# Nanobody variants against a toxin-antitoxin translational repressor

Target sequence: MPTFETHPRFERDVAKLTQEQYTQWKRALKVFIEAVNTRQFPPHLRVKRVRSVQGVWEMSWAEDGRATFEYGDERRQGETHVYWRRVGTHDIFRNP

Starting nanobody (VHH) sequence: QVQLQESGGGLVQPGGSLRLSCAASGFSFEKYFMSWVRQAPEKGLEWVSTIGVIPGMTYYKDSVKGRFTVSRDNAKNTLYLQMNSLKPEDAAQYYCARTFPKDDNPSNITIDLRGQGTQVTVSS

Structure prediction before any mutation:
Amino acid sequence: MPTFETHPRFERDVAKLTQEQYTQWKRALKVFIEAVNTRQFPPHLRVKRVRSVQGVWEMSWAEDGRATFEYGDERRQGETHVYWRRVGTHDIFRNP
Amino acid sequence: QVQLQESGGGLVQPGGSLRLSCAASGFSFEKYFMSWVRQAPEKGLEWVSTIGVIPGMTYYKDSVKGRFTVSRDNAKNTLYLQMNSLKPEDAAQYYCARTFPKDDNPSNITIDLRGQGTQVTVSS
């Protein structure tokens, strides 16, 4: 099971999602959790690096839904640690 | 109306257990980080536990790790705190709070909504 932390901004981002967006995000997060330890992500998550910021990655959770994260140091041996940065529409790329 | 209402406090002996509940209404509960904080007489608020919006995202004050379990039921808009192996130093008014972290330290939080609290008393 991966471990997670969040940026303070991420919590505010989640609160701004509509209920429909939040449901879409949770559905994608479940798929992300199943894939992150091997980093064998399904193509529809479109996991890739954010070119403008070193160490930052993005994923898609809806047609206009994006989230950004970093990999961090493991908190439990052998379990991937993910630090969530942003979640929202493409607008988050103004400050990923 | 946005509201948090705690319940489940009471008097227990040391080593006993209590389960606190917090009913949330008037907002989209599942989208928010929720915390338990407590206050003993003539002391400031003390952070106890936080539960996030991502599965497995739970945090505890060191002195309660292994004894307390925070959980949530988003279908019922309810936050819970299971308190086992209670000690006299756990006696306090316990508050349910909607919170945001100030930084990556889970104890460093901003409270934007808090209930009236429920009293936990541990007789020695």

The target is the cytotoxic translational repressor of a toxin-antitoxin stability system from the Terrabacteria group. Its site combines helical residues between Pro8 and Ile33, strand residues Phe4 to His7, Tyr83 and Trp84, and loop residues Met1 and Leu17. Numbering is sequential along each chain and follows no antibody scheme.

In the starting design, the binder's CDR1 loop lies against target Glu11, Ala15, Gln19, Tyr22 and Lys26. CDR2 covers a hydrophobic patch that includes target Phe4, Phe10, Leu29 and Trp84, while CDR3 meets target Pro8, Glu11 and Arg12.

All structures and binding outcomes here are computed predictions, not measurements. Each variant is compared with its parent, the best design up to that point.

## CDR1 and the edge of CDR3

Binder Lys31 to Val is a predicted loss for binding. The lysine hydrogen-bonds to the backbone of target Ala15 and Leu17 and rests against Tyr22, whereas the variant cannot be placed reliably. Valine is short and has no side-chain donor, which probably costs those bonds.

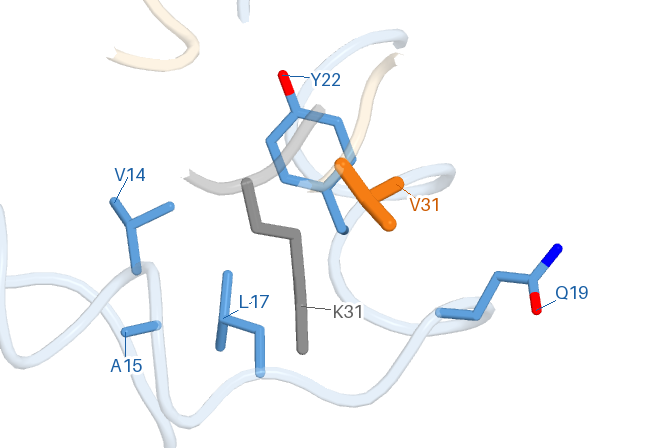
Binder Lys31 to Val near target Ala15, Leu17 and Tyr22, with the old side chain in gray, the new one in orange and target residues in blue. Dashes in these pictures mark polar contacts in a single prediction; the text goes by what most predictions agree on, which may be fewer bonds.

Binder Lys102 to Thr is expected to make the nanobody less sticky toward the target. The lysine only grazes target Pro8, yet the variant has no dependable binding geometry. So slight a contact does not explain the loss.

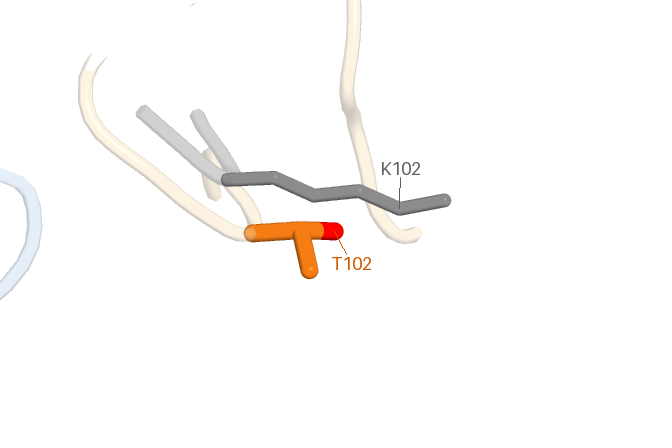
Binder Lys102 to Thr, with no target residue close enough to be drawn.

With binder Asp104 to Leu, predicted affinity improves over the parent. Aspartate brushes target Tyr83, while leucine lightly meets Thr6, His7 and Pro8. A nonpolar side chain may sit more easily at this rim than a carboxylate, which is costly to strip of water. Leu104 is carried forward.

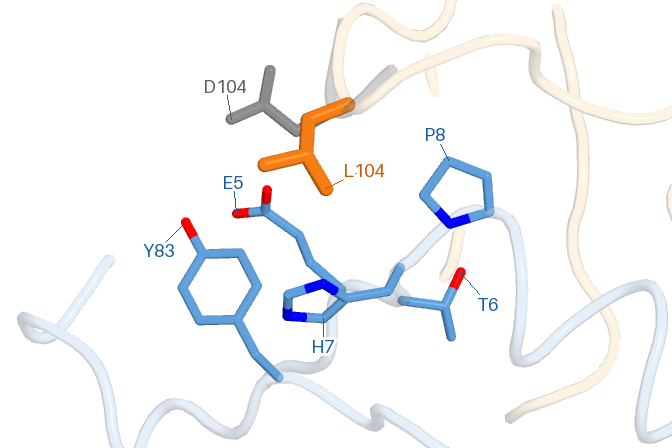
Binder Asp104 to Leu beside target Thr6, His7, Pro8 and Tyr83.

The binder Phe33 to Trp variant is modelled to associate more readily than the parent. Both rings lie against target Glu11, but tryptophan also hydrogen-bonds to it. The indole NH, a donor that phenylalanine lacks, plausibly supplies the gain. Trp33 is kept.

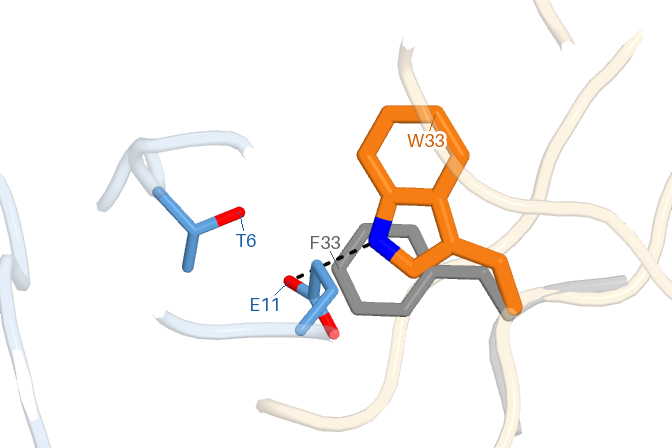
Binder Phe33 to Trp beside target Thr6 and Glu11.

A variant combining binder Trp33 to His and Leu104 to Ser is about level with the parent in predicted binding. Histidine stays against target Glu11 without the hydrogen bond, and serine keeps only a faint contact with Pro8. Elsewhere, binder Val53 gains contact with target Val14, and binder Ile54 trades target Leu29 for Thr6. These shifts may offset one another. The parent retains Trp33 and Leu104.

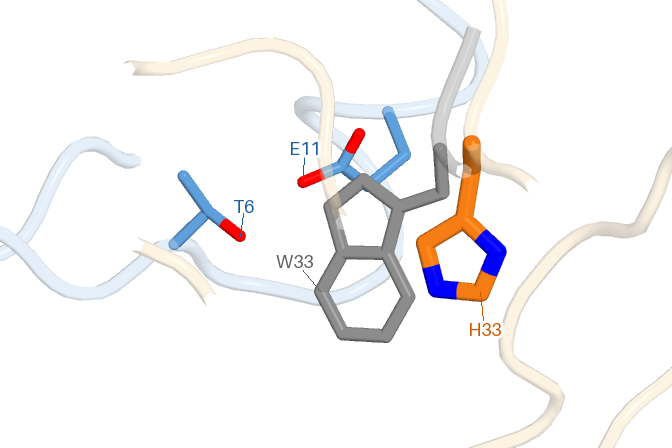
Binder Trp33 to His beside target Thr6 and Glu11.

Binder Asp103 to Thr is a large predicted loss for binding. Aspartate only skims target Pro8, and the variant finds no convincing placement. The contacts leave this result unexplained.

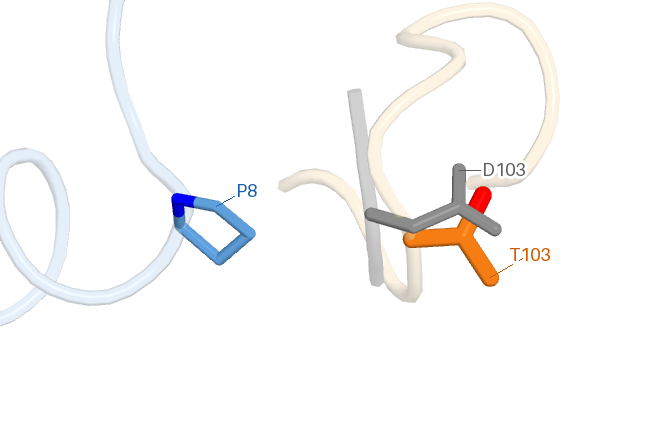
Binder Asp103 to Thr, overlaid on the parent's pose, near target Pro8.

## The hydrophobic patch and the helix around target Tyr22

Binder Pro55 to Glu is expected to make the nanobody far less sticky. Proline sits at the fringe of target Phe4 and Leu29, and the variant's position is uncertain. Glutamate may be unwelcome beside these nonpolar residues, or CDR2 may need the backbone restraint of proline.

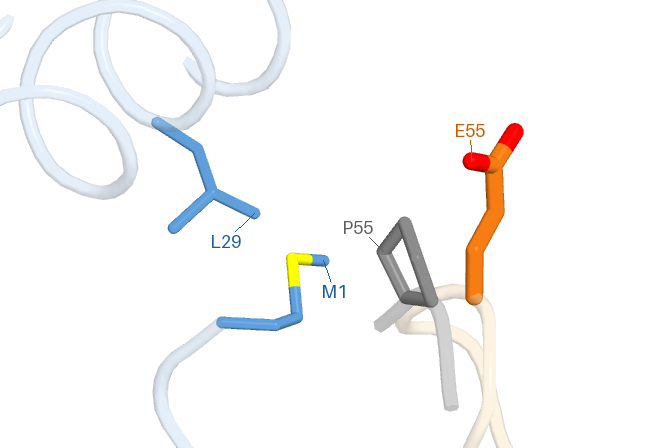
Binder Pro55 to Glu near target Met1 and Leu29.

With binder Ile54 to Trp and Asp103 to Val together, predicted affinity falls far below the parent's. Ile54 nestles among target Phe4, Phe10, Trp25, Leu29 and Trp84, while binder Asp103 hardly reaches target Pro8. No reliable complex emerges for the variant. Tryptophan could be too bulky for the patch, but position 103 has already proved sensitive, so neither edit can be singled out.

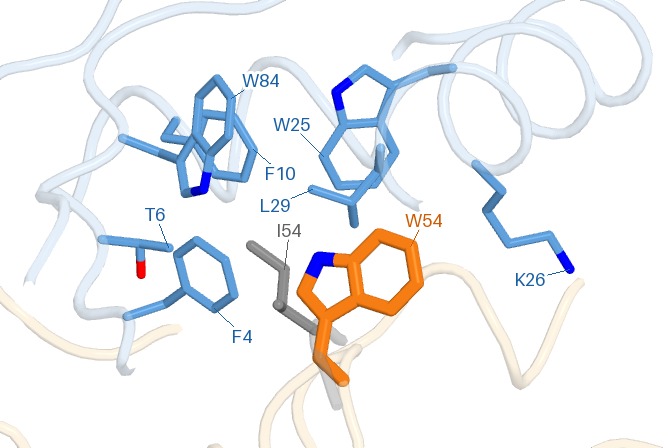
Binder Ile54 to Trp, overlaid on the parent's pose, among target Phe4, Phe10, Trp25, Leu29 and Trp84.

The variant with binder Lys31 to Ile and Ile54 to Tyr is modelled to associate much less readily than the parent. The parent's lysine lies along target Val14 and Tyr22 and bonds to the backbone of Ala15 and Leu17, and its Ile54 fills the hydrophobic patch. The variant has no trustworthy pose. Losing a donor at one position or crowding a polar ring into the other could each contribute.

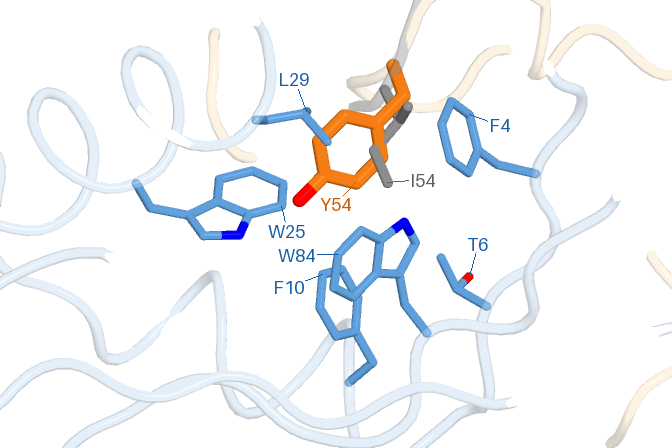
Binder Ile54 to Tyr, overlaid on the parent's pose, among target Phe4, Phe10, Trp25, Leu29 and Trp84.

Set against the parent, binder Lys31 to Tyr is far inferior in predicted binding. The lysine's bonds to the backbone of target Ala15 and Leu17 give way to an ill-defined complex. Tyrosine can donate a hydrogen bond, but its rigid, uncharged side chain is probably a poor substitute for a flexible amine.

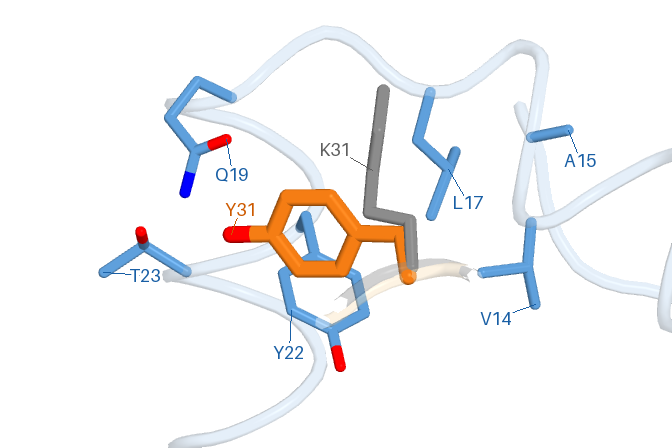
Binder Lys31 to Tyr, overlaid on the parent's pose, near target Val14, Ala15, Leu17 and Tyr22.

Pairing binder Glu30 to Arg with Pro55 to Phe is a large predicted loss. Glutamate hydrogen-bonds to target Gln19, forms a salt bridge with Lys26, and both leans on Tyr22 and bonds to it through the binder backbone. Proline borders target Phe4 and Leu29. The variant cannot be positioned with confidence. Arginine may repel target Lys26 and phenylalanine may distort CDR2, but their effects are not separated.

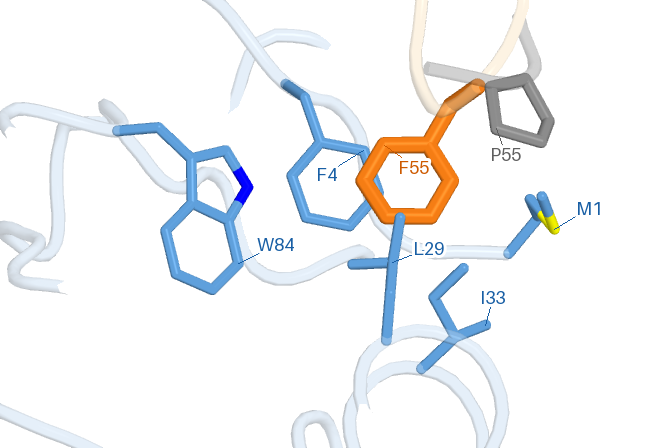
Binder Pro55 to Phe, overlaid on the parent's pose, near target Met1, Phe4, Leu29, Ile33 and Trp84.

Binder Tyr59 to Leu is expected to leave the nanobody much less sticky. Tyrosine makes only glancing contact with target Phe4 and Glu5, and the variant lacks a settled pose. The ring or its hydroxyl may matter beside this strand, although such light contacts do not account for the size of the loss.

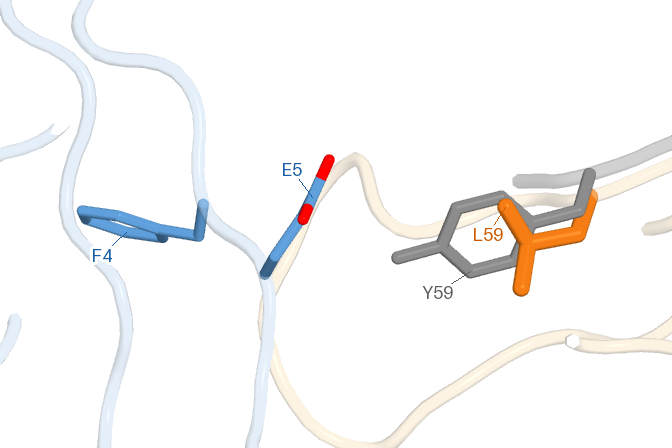
Binder Tyr59 to Leu beside target Phe4 and Glu5.

With binder Glu30 to Tyr, predicted affinity is greatly diminished. Glutamate engages target Gln19, Tyr22 and Lys26, whereas no contacts can be assigned securely to tyrosine. A bulky neutral ring probably cannot reproduce the carboxylate's polar interactions.

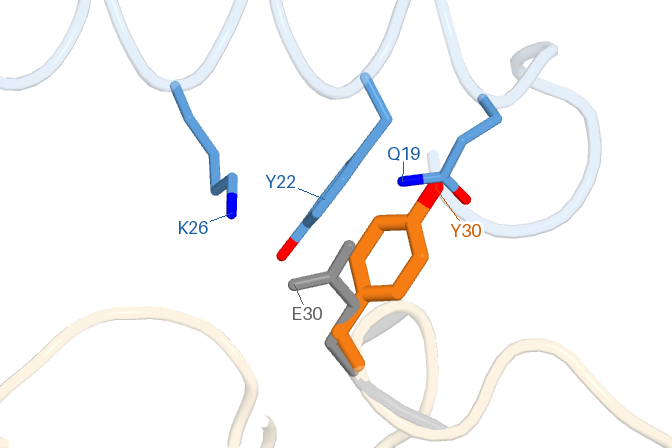
Binder Glu30 to Tyr, overlaid on the parent's pose, near target Gln19, Tyr22 and Lys26.

The binder Lys31 to Leu variant is modelled to associate far less readily than the parent. Its placement is unresolved. Leucine might imitate the lysine's nonpolar contact with target Val14 and Tyr22, but its side chain cannot bond to the backbone of Ala15 and Leu17. Every replacement tried here lacks the terminal amine, which suggests that this group matters.

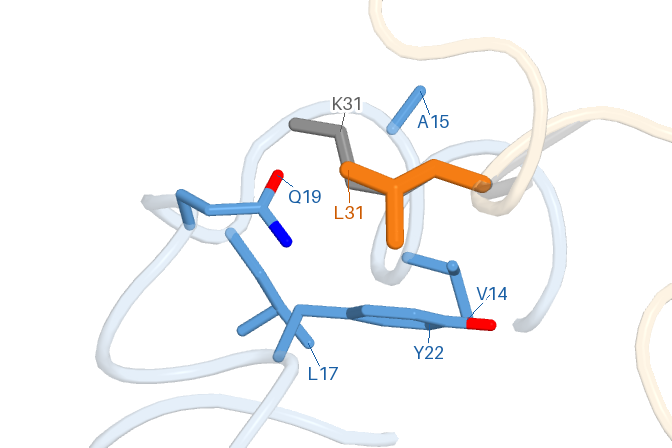
Binder Lys31 to Leu, overlaid on the parent's pose, near target Val14, Ala15, Leu17 and Tyr22.

## Around target Glu11 and Gln19

Compared with the parent, binder Phe100 to Trp is far inferior in predicted binding. Either ring rests on target Glu11, Arg12 and Ala15, so the contacts do not explain the difference. The larger indole may strain the fit of CDR3.

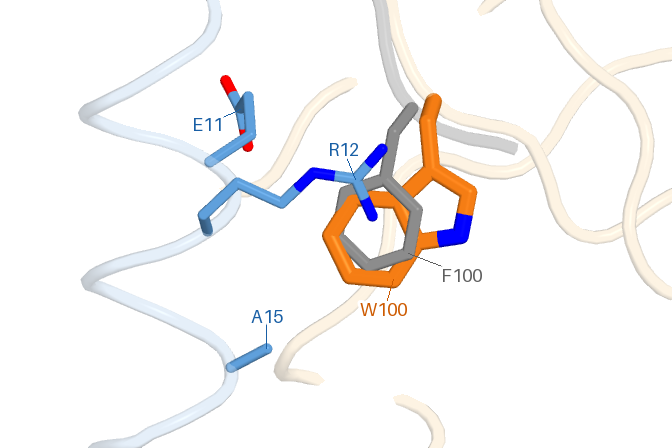
Binder Phe100 to Trp beside target Glu11, Arg12 and Ala15.

Binder Pro101 to Ser together with Asp103 to Thr is a large predicted gain for binding. Proline lies against target Pro8 and Glu11, whereas serine hydrogen-bonds to Glu11 through both backbone and side chain. Threonine, like aspartate, merely grazes target Pro8. Binder Trp33 gives up its hydrogen bond to target Glu11 and settles against Thr6, Phe10 and Val14, while binder Ile54 loses contact with target Phe10.

Serine offers a backbone NH and a hydroxyl, both absent from proline, and these may satisfy the target carboxylate and free the tryptophan to repack. Asp103 to Thr alone is strongly unfavorable in the same parent, so Ser101 makes the difference when Thr103 is present, though it is untested by itself. Both edits are carried forward.

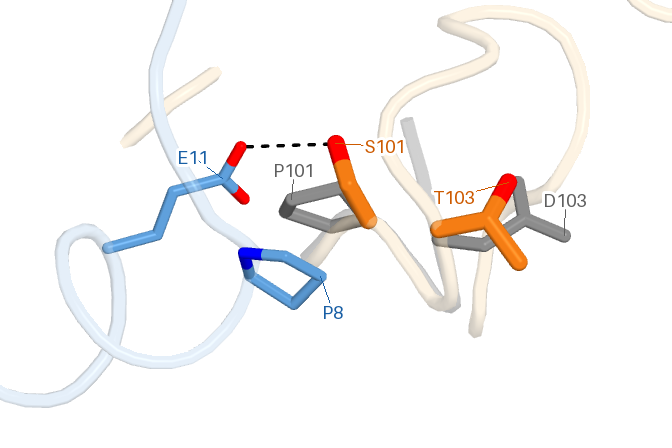
Binder Pro101 to Ser and Asp103 to Thr beside target Pro8 and Glu11.

Binder Glu30 to Leu is expected to make the nanobody far less sticky than the new parent. Here glutamate still bonds to target Gln19 and engages Tyr22, but has no salt bridge to Lys26. The variant yields no credible arrangement. This suggests that the polar contact with Gln19 matters even without the salt bridge.

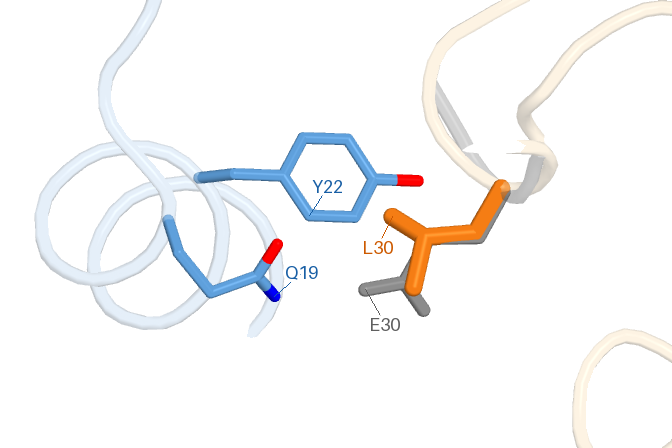
Binder Glu30 to Leu, overlaid on the parent's pose, near target Gln19 and Tyr22.

## The whole interface

The best design carries Phe33 to Trp, Pro101 to Ser, Asp103 to Thr and Asp104 to Leu. It is predicted to bind far better than the starting nanobody, and its interface is modelled with confidence.

Final sequence: QVQLQESGGGLVQPGGSLRLSCAASGFSFEKYWMSWVRQAPEKGLEWVSTIGVIPGMTYYKDSVKGRFTVSRDNAKNTLYLQMNSLKPEDAAQYYCARTFSKTLNPSNITIDLRGQGTQVTVSS

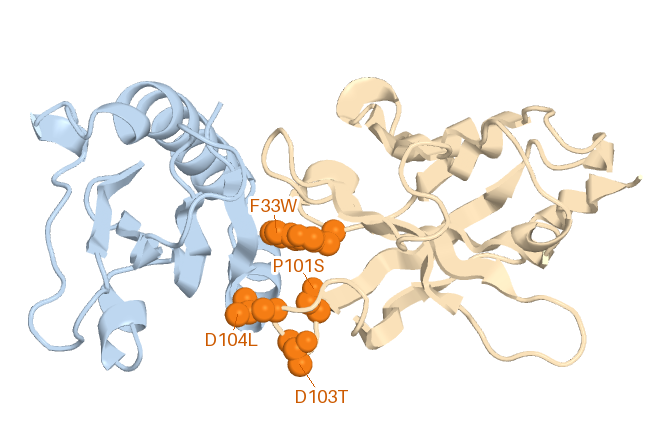
The final complex, with the target in pale blue, the binder in pale orange and the side chains that differ from the start as orange spheres.

Along the target's helices, the predictions favor specific polar partners: binder Glu30 for target Gln19 and Tyr22, binder Lys31 for the backbone of target Ala15 and Leu17, and a small donor for target Glu11, supplied by binder Ser101 in company with Thr103. Aromatic rings flank that glutamate, with tryptophan favored over phenylalanine at binder position 33 and the reverse at position 100.

On the hydrophobic patch and strands, the favored design sets binder Ile54 against target Phe4, Trp25, Leu29 and Trp84, and binder Pro55 against target Met1. Binder Met57 runs along target Phe4 to Thr6, binder Tyr59 hydrogen-bonds to the backbone of target Phe4, and binder Leu104 covers target His7 and Tyr83.

The predictions argue against hydrophobic or aromatic replacements at binder positions 30 and 31, glutamate at 55 and leucine at 59. Large rings at 54 also look unfavorable, although they appear only alongside other edits. Light contact is no assurance that a position can be changed freely, since threonine alone at either 102 or 103 lowers predicted binding.